# Nanobody edits against a peptidase inhibitor I78 family protein

Target, from Pseudooceanicola: MKMTLGGALALMALAGCETTTTTVSQPADCGAAAMQVYLGQTFTQSMIPPGAEPVRVGGPTTAMTADFNPNRLTVLLDGEGKLEEAKCQ

Starting nanobody (both chains numbered sequentially): QVQLVESGGGLAKPGGSLRLSCVATGTIFGIFSMGWYRQAPGKDRELVAEITSGGSTKYADSVKGRFTISRDDAKNAVYLQMSDLKSEDTAVYYCNILGRIRYGGGVYFELYWGQGTRVTVSS

Folding the sequences together gives this model.
């Protein structure tokens, strides 16, 4: 008994559909560089590059955890809600 | 803890309408802002619409006049009413929410993303 199987067909179809998926790339610096042009402006969440994850946002009196995460975008706002700092921590 | 659930995607014809919903589950002590993004095959994720706690809105130029963002803070929900749909609106749509969380001595916001809902516009 000889079986002629079209197994190769399934593999080719799958490879063609999924390899063009857009990457929401992790920025090399957690997204902090992209935010520098907004320093001093009223913060909106659309200033956060879509690839940045995780992200935390705090005000001038916000206590934040002391842990260090180089992939975490930390956004600090002043008392008027303007972007004061964006960094990786 | 916090999860965002999008719904309302599907197939539409050109000129048609869809309404997307995004509801946050879990404990959130307030919402700074909410947004909708989309990602078409082979493209980067892009902003579609954003709404602040004060009700100010921002739209991508490609959707102005056709899409309307709204929020319902009692339900921790954000909506996108899409009208006059075009084939170039075909994408996976994601909501995000900048939600207030509580720590012992501090309060700050974290950004949450939904899983996405697919919108397809074709004849």
């Amino acid at each position: 008994m000889k079986m002629t199987l079209g197994g190769a067909l399934a593999l080719m179809a799958l490879a063609g559909c999924e390899t063009t998926t857009t990457t929401v790339s992790q920025p090399a610096d957690c997204g902090a560089a992209a935010m520098q042009v907004y320093l001093g402006q009223t913060f909106t969440q659309s200033m956060i590059p879509p690839g940045a994850e995780p992200v935390r946002v705090g005000g001038p009196t916000t206590a934040m955890t002391a842990d260090f995460n180089p992939n975490r975008l930390t956004v600090l706002l002043d008392g008027e809600g303007k972007l004061e700092e964006a960094k990786c921590q | 803890q916090v999860q965002l659930v999008e719904s309302g995607g599907g197939l539409a014809k050109p000129g048609g309408s869809l309404r997307l919903s995004c509801v946050a589950t879990g404990t959130i002590f307030g919402i700074f802002s909410m947004g909708w993004y989309r990602q078409a095959p082979g493209k980067d994720r892009e902003l579609v619409a954003e709404i602040t706690s004060g009700g100010s809105t921002k739209y991508a130029d490609s959707v102005k006049g056709r899409f309307t963002i709204s929020r319902d803070d009692a339900k921790n929900a954000v909506y996108l009413q899409m009208s006059d749909l075009k084939s170039e609106d075909t994408a996976v749509y994601y909501c995000n929410i900048l939600g207030r969380i509580r720590y012992g001595g501090g309060v700050y916001f974290e950004l949450y993303w939904g899983q996405g809902t697919r919108v397809t516009v074709s004849s």

All structures and outcomes here were computed with a structural model and remain unverified by experiment.

## 1. L98K/Y108W

The L98K/Y108W mutant came out far behind the parent sequence in the prediction. In the binder's CDR3, L98 had rested against target F43, Q45 and V57, and Y108 against target R56, T62 and M64. The mutant could not be placed reliably on the target. A charge in a largely nonpolar site or a bulkier ring could each have been responsible.

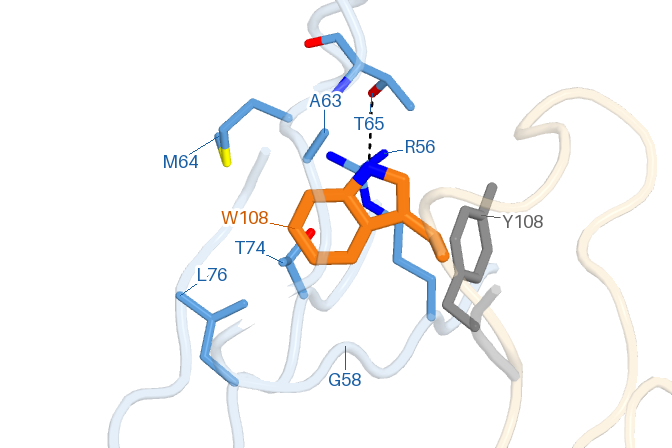
Y108W near target R56, M64 and L76, with the old side chain gray, the new one orange and target residues blue. Only one of the repeated predictions is pictured each time, with dashes for its possible hydrogen bonds; some don't hold up in repeat predictions, and the text doesn't count them.

## 2. L98V

L98V alone greatly reduced predicted binding, leaving no dependable model of the complex. Valine is nonpolar like leucine, but shorter and branched closer to the backbone. It probably could not fill the space beside target F43 and V57, suggesting that shape mattered as well as hydrophobicity.

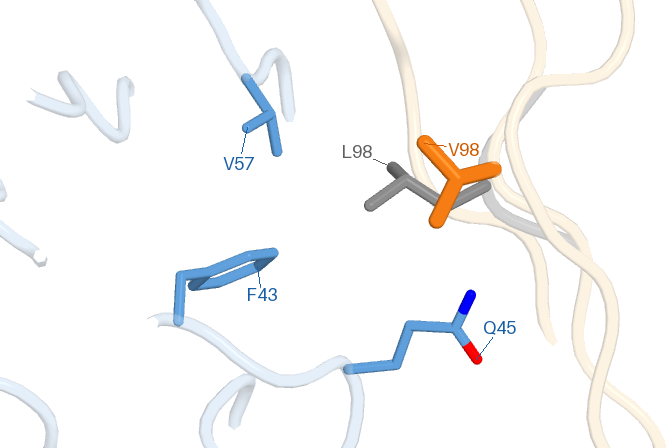
L98V with target F43, Q45 and V57.

## 3. F32W/L111G

With F32W/L111G, predicted binding fell steeply. The binder's F32, in CDR1, had leaned on target F43. Its L111, in CDR3, had covered target I48 and V55 and made a backbone hydrogen bond to V55. Glycine removes that cover and loosens the backbone, while tryptophan needs more room, but the uncertain structure could not separate these effects.

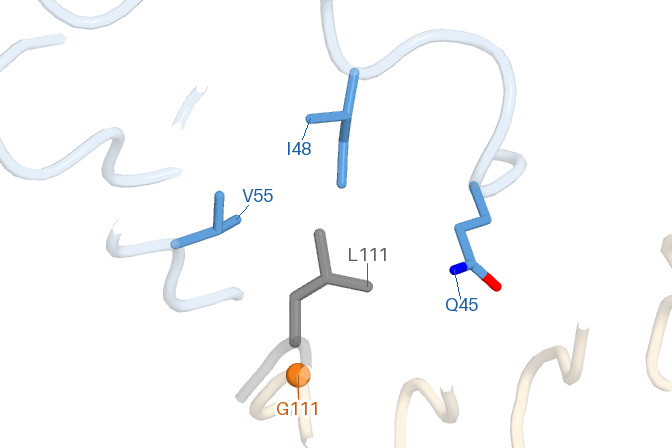
L111G with target Q45, I48 and V55.

## 4. S33T

The S33T mutant fell far behind in the prediction and had no trustworthy placement. The binder's S33, in CDR1, had lain against target Q45 and hydrogen-bonded to it. Threonine keeps the hydroxyl, so its extra methyl group may have crowded the glutamine or turned the hydroxyl away.

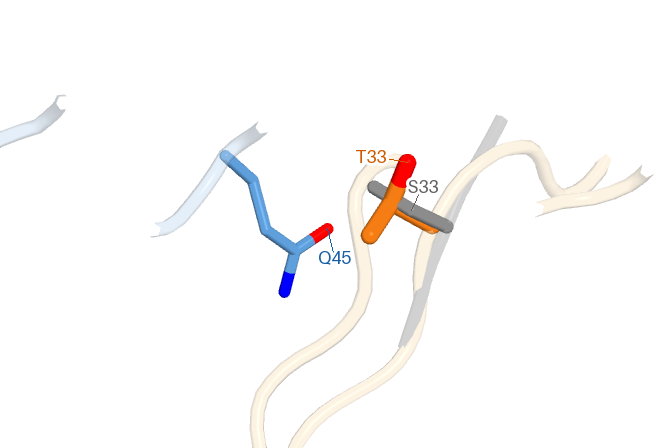
S33T beside target Q45, overlaid on the earlier design's pose.

## 5. V107G

V107G improved predicted binding and became the parent sequence. The binder's V107, in CDR3, had made a backbone hydrogen bond to target T62, which glycine only grazed. Nearby, binder Y108 left target M64 and settled against V57 and G58, while binder F32 gained target L77. Glycine's flexibility may have let the loop seat its aromatic neighbor better, outweighing the lost bond.

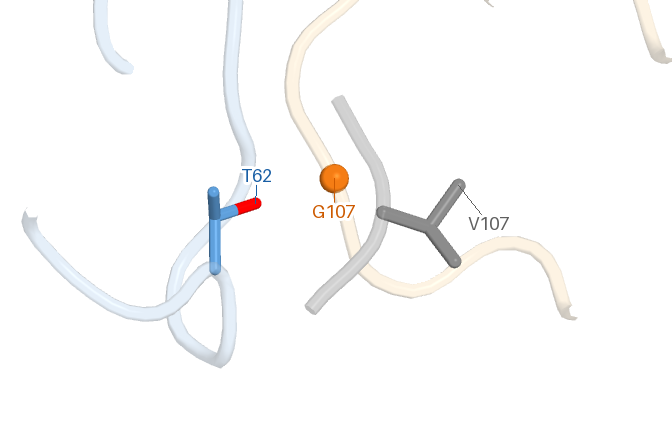
V107G beside target T62.

## 6. S33A

Predicted binding was sharply reduced by S33A, and the binding mode became uncertain. Alanine fits wherever serine does but has no hydroxyl to bond with target Q45. Together with the threonine result, this suggested that binder position 33 needed both a hydroxyl and a very small side chain.

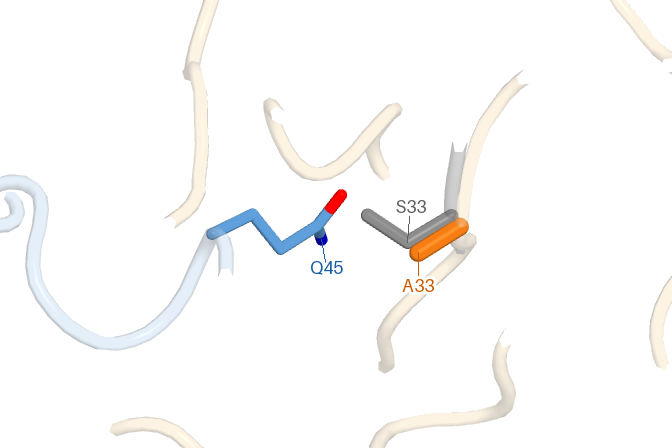
S33A beside target Q45, overlaid on the earlier design's pose.

## 7. S33T/G106A

The pair S33T/G106A came out far behind in the prediction, without a credible docked structure. The binder's G106, in CDR3, had only brushed target T62 and A63. Since S33T had already caused a large loss alone, disturbing the bond to target Q45 was a sufficient explanation, and little could be learned about G106A.

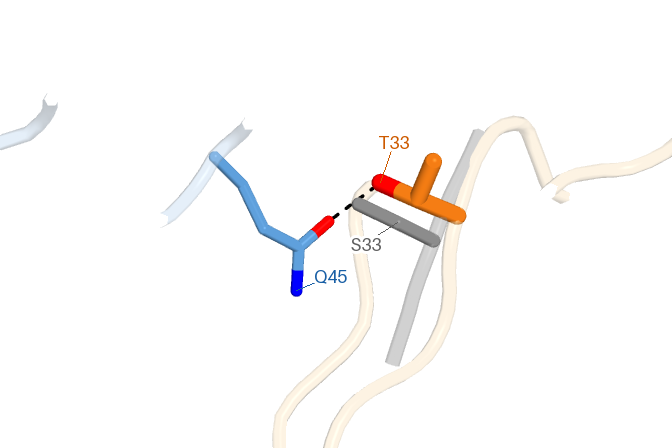
S33T with target Q45.

## 8. N96Y

N96Y caused a large drop in predicted binding. The binder's N96, at the base of CDR3, had been another hydrogen-bond partner of target Q45. No reliable complex emerged, but a tyrosine ring was probably too large to replace the compact amide in this polar cluster.

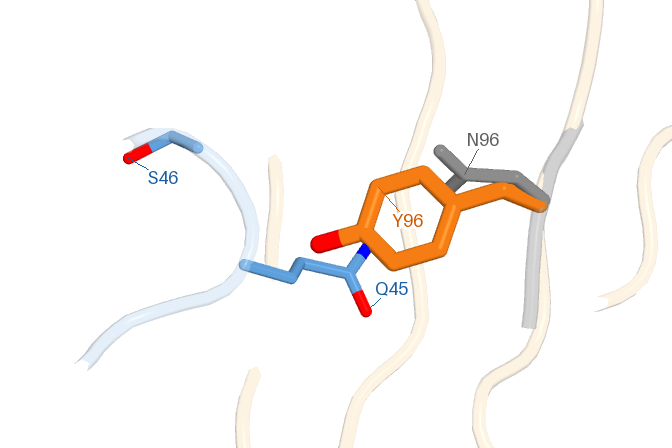
N96Y with target Q45 and S46, overlaid on the earlier design's pose.

## 9. L111I

The L111I mutant came out behind in the prediction, though it retained a defined interface. Isoleucine still touched target I48 and V55, but the backbone hydrogen bond to V55 disappeared. Binder Y108 slipped from target V57 back to M64, binder R45 left target P50, and binder E50 lost a hydrogen bond to target S46. Branching next to the backbone may have nudged CDR3 out of alignment with the target strand.

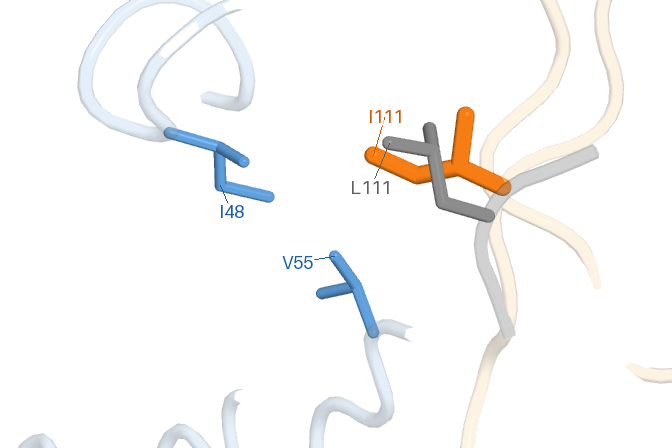
L111I with target I48 and V55.

## 10. N96D/E110D

For N96D/E110D, predicted binding was much reduced and the placement was unresolved. The binder's E110, in CDR3, had made only glancing contact with target V55 and R56, whereas its N96 had bonded to target Q45. Aspartate matches asparagine in size but adds a charge and cannot ordinarily donate a hydrogen bond. That made N96D the likelier cause, although neither edit was tested alone.

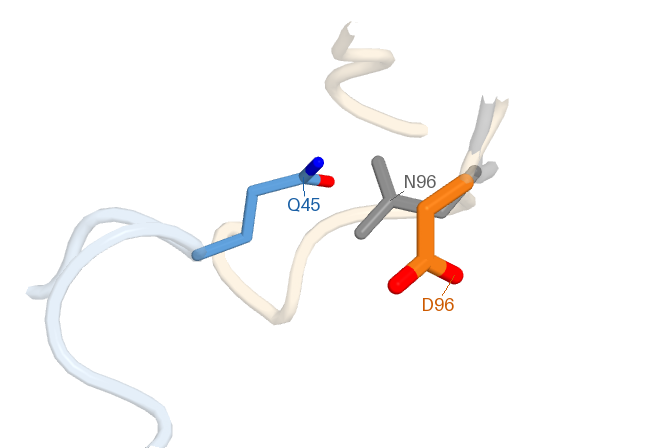
N96D beside target Q45, overlaid on the earlier design's pose.

## 11. E50F/Y108H

E50F/Y108H finished far behind the parent sequence in the prediction, with no convincing complex. The binder's E50, in CDR2, had hydrogen-bonded to the backbone of target Q45 and to S46, which phenylalanine's side chain cannot do. Histidine also offered a smaller, more polar ring where binder Y108 had met target R56, V57, G58 and T62. Either edit could have been costly.

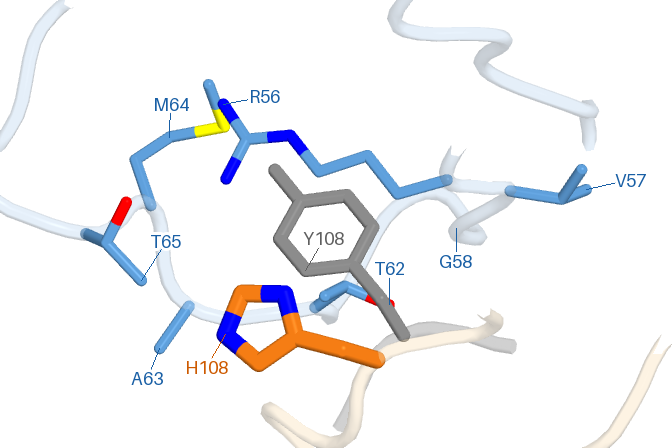
Y108H near target R56, V57, G58 and T62, overlaid on the earlier design's pose.

## 12. K58L/L98K

Combining K58L/L98K cut predicted binding severely and left the orientation in doubt. The binder's K58, in CDR2, had only skimmed target T44 and S46 in the parent sequence. Suspicion therefore fell on L98K, which again put a charge beside target F43 and V57, although lysine was never tried there alone.

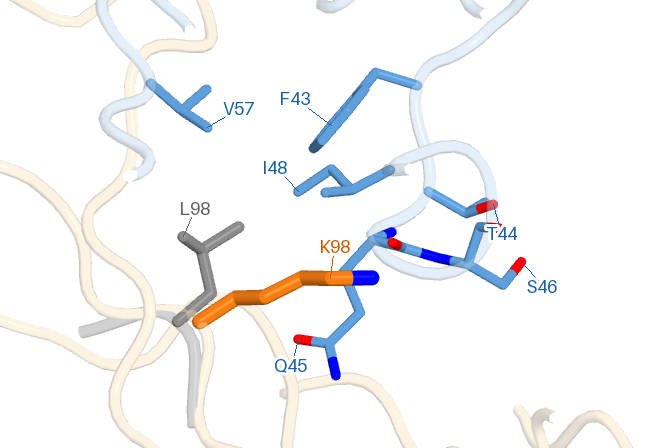
L98K near target F43, Q45 and V57, overlaid on the earlier design's pose.

## 13. G107R/F109P

The prediction put G107R/F109P far behind, and the nanobody found no settled position. The binder's F109, in CDR3, had hydrogen-bonded to target V57 backbone to backbone. Proline lacks an amide hydrogen and restricts the chain, so it may have broken this pairing. Arginine could also have undone the flexibility of binder G107 near target T62.

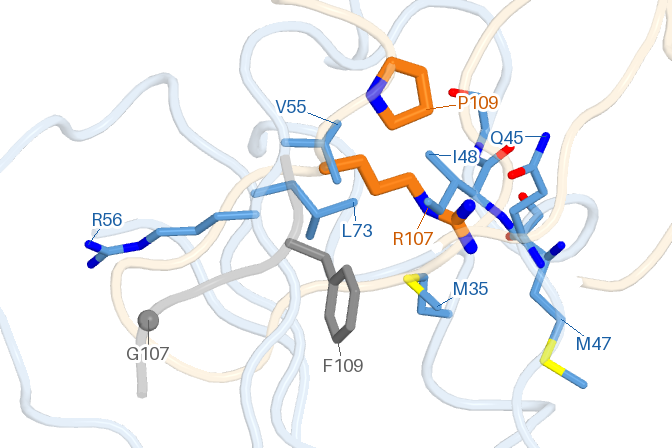
F109P and G107R with target residues including I48, V55 and R56, overlaid on the earlier design's pose.

## 14. S33H/E50H

Predicted binding dropped heavily with S33H/E50H, which gave no reliable structure. The binder's S33 and E50 had both hydrogen-bonded to target Q45, and E50 also to S46. Histidine can form such bonds, but its rigid ring probably could not reproduce their geometry, particularly at position 33, where even threonine had been unfavorable.

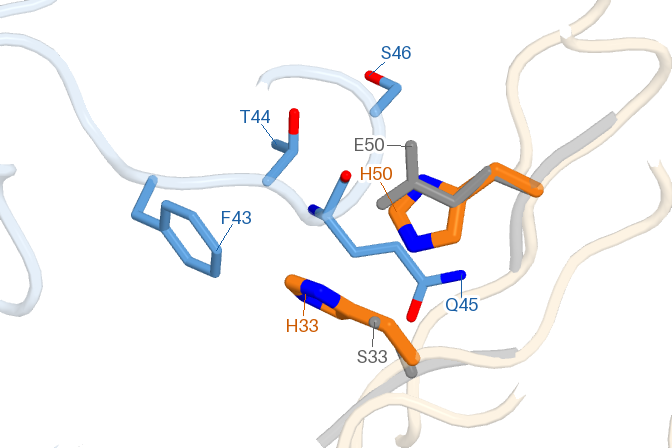
E50H and S33H near target Q45 and S46, overlaid on the earlier design's pose.

## 15. G106S/Y108F

G106S/Y108F came out ahead in the prediction, and both edits entered the parent sequence. Binder S106 stayed peripheral, lightly touching target T61 as well as T62 and A63. Binder F108 kept tyrosine's contacts with target R56, V57, G58 and T62 and added M64, T74 and L76. Losing the hydroxyl plausibly let the ring sit deeper against this partly nonpolar surface, though the serine's contribution could not be separated.

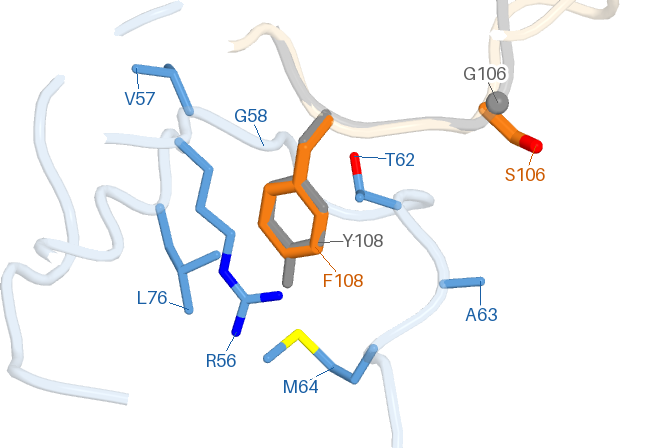
Y108F and G106S with target residues including R56, V57, T62, M64 and L76.

## 16. M34F/G99A

With M34F/G99A, predicted binding was improved, and both edits were kept. Binder position 34, in CDR1, only grazed target Q45 before and after, and position 99, in CDR3, had no persistent target contact. Elsewhere, binder Y37 gained a hydrogen bond to target Q45 and binder R45 met target V24. Binder S33 fitted less closely against Q45, L111 left target I48, and E50 lost its bond to target S46. These contacts did not clearly explain the gain, which may have come from firmer support for the loops.

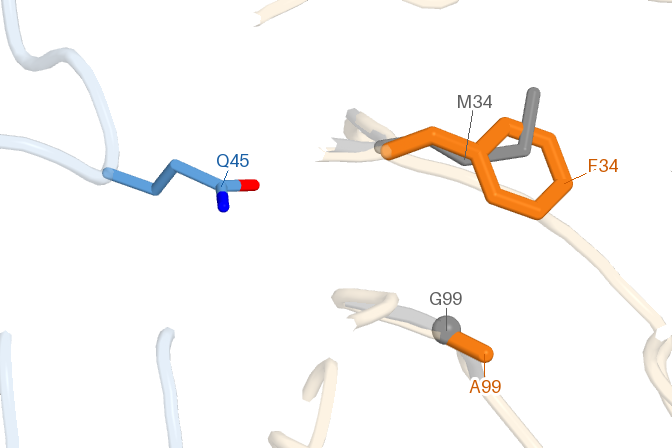
M34F and G99A with target Q45, the old binder overlaid on the new pose.

## The final design and the target's preferences

The best design carried M34F/G99A/G106S/V107G/Y108F. It came out far ahead of the starting nanobody in the prediction, with a confidently modelled interface.

Final sequence: QVQLVESGGGLAKPGGSLRLSCVATGTIFGIFSFGWYRQAPGKDRELVAEITSGGSTKYADSVKGRFTISRDDAKNAVYLQMSDLKSEDTAVYYCNILARIRYGGSGFFELYWGQGTRVTVSS

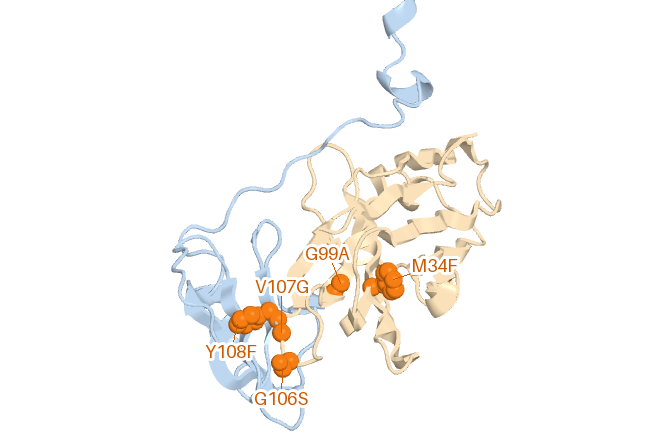
The final complex, with the target pale blue, the binder pale orange and side chains changed from the start as orange spheres.

The predictions favored a precise polar cluster around target Q45, made of binder S33, Y37, E50 and N96. Serine at 33 was preferred to both threonine and alanine, and every mutant that altered N96 or E50 fell far behind.

Beside that cluster, the predictions favored nonpolar side chains of the right shape: binder F32 against target F43 and L77, L98 against F43 and V57, and F108 against R56, V57, G58, T62, M64 and T74. CDR3 also paired with the target strand through backbone hydrogen bonds from binder F109 to V57 and L111 to V55, with glycine preferred to valine at 107. Binder L47 and K58 met target S46, and framework residues Q39, R45 and Y94 held target T22 to V24, although these contacts were not tested individually.

The clearest things to avoid, according to the predictions, were replacing S33, adding bulk at 96, and exchanging L98 or L111 for side chains that branch next to the backbone. Charge at 96 or 98 and proline at 109 also looked unfavorable, but were seen only alongside other edits.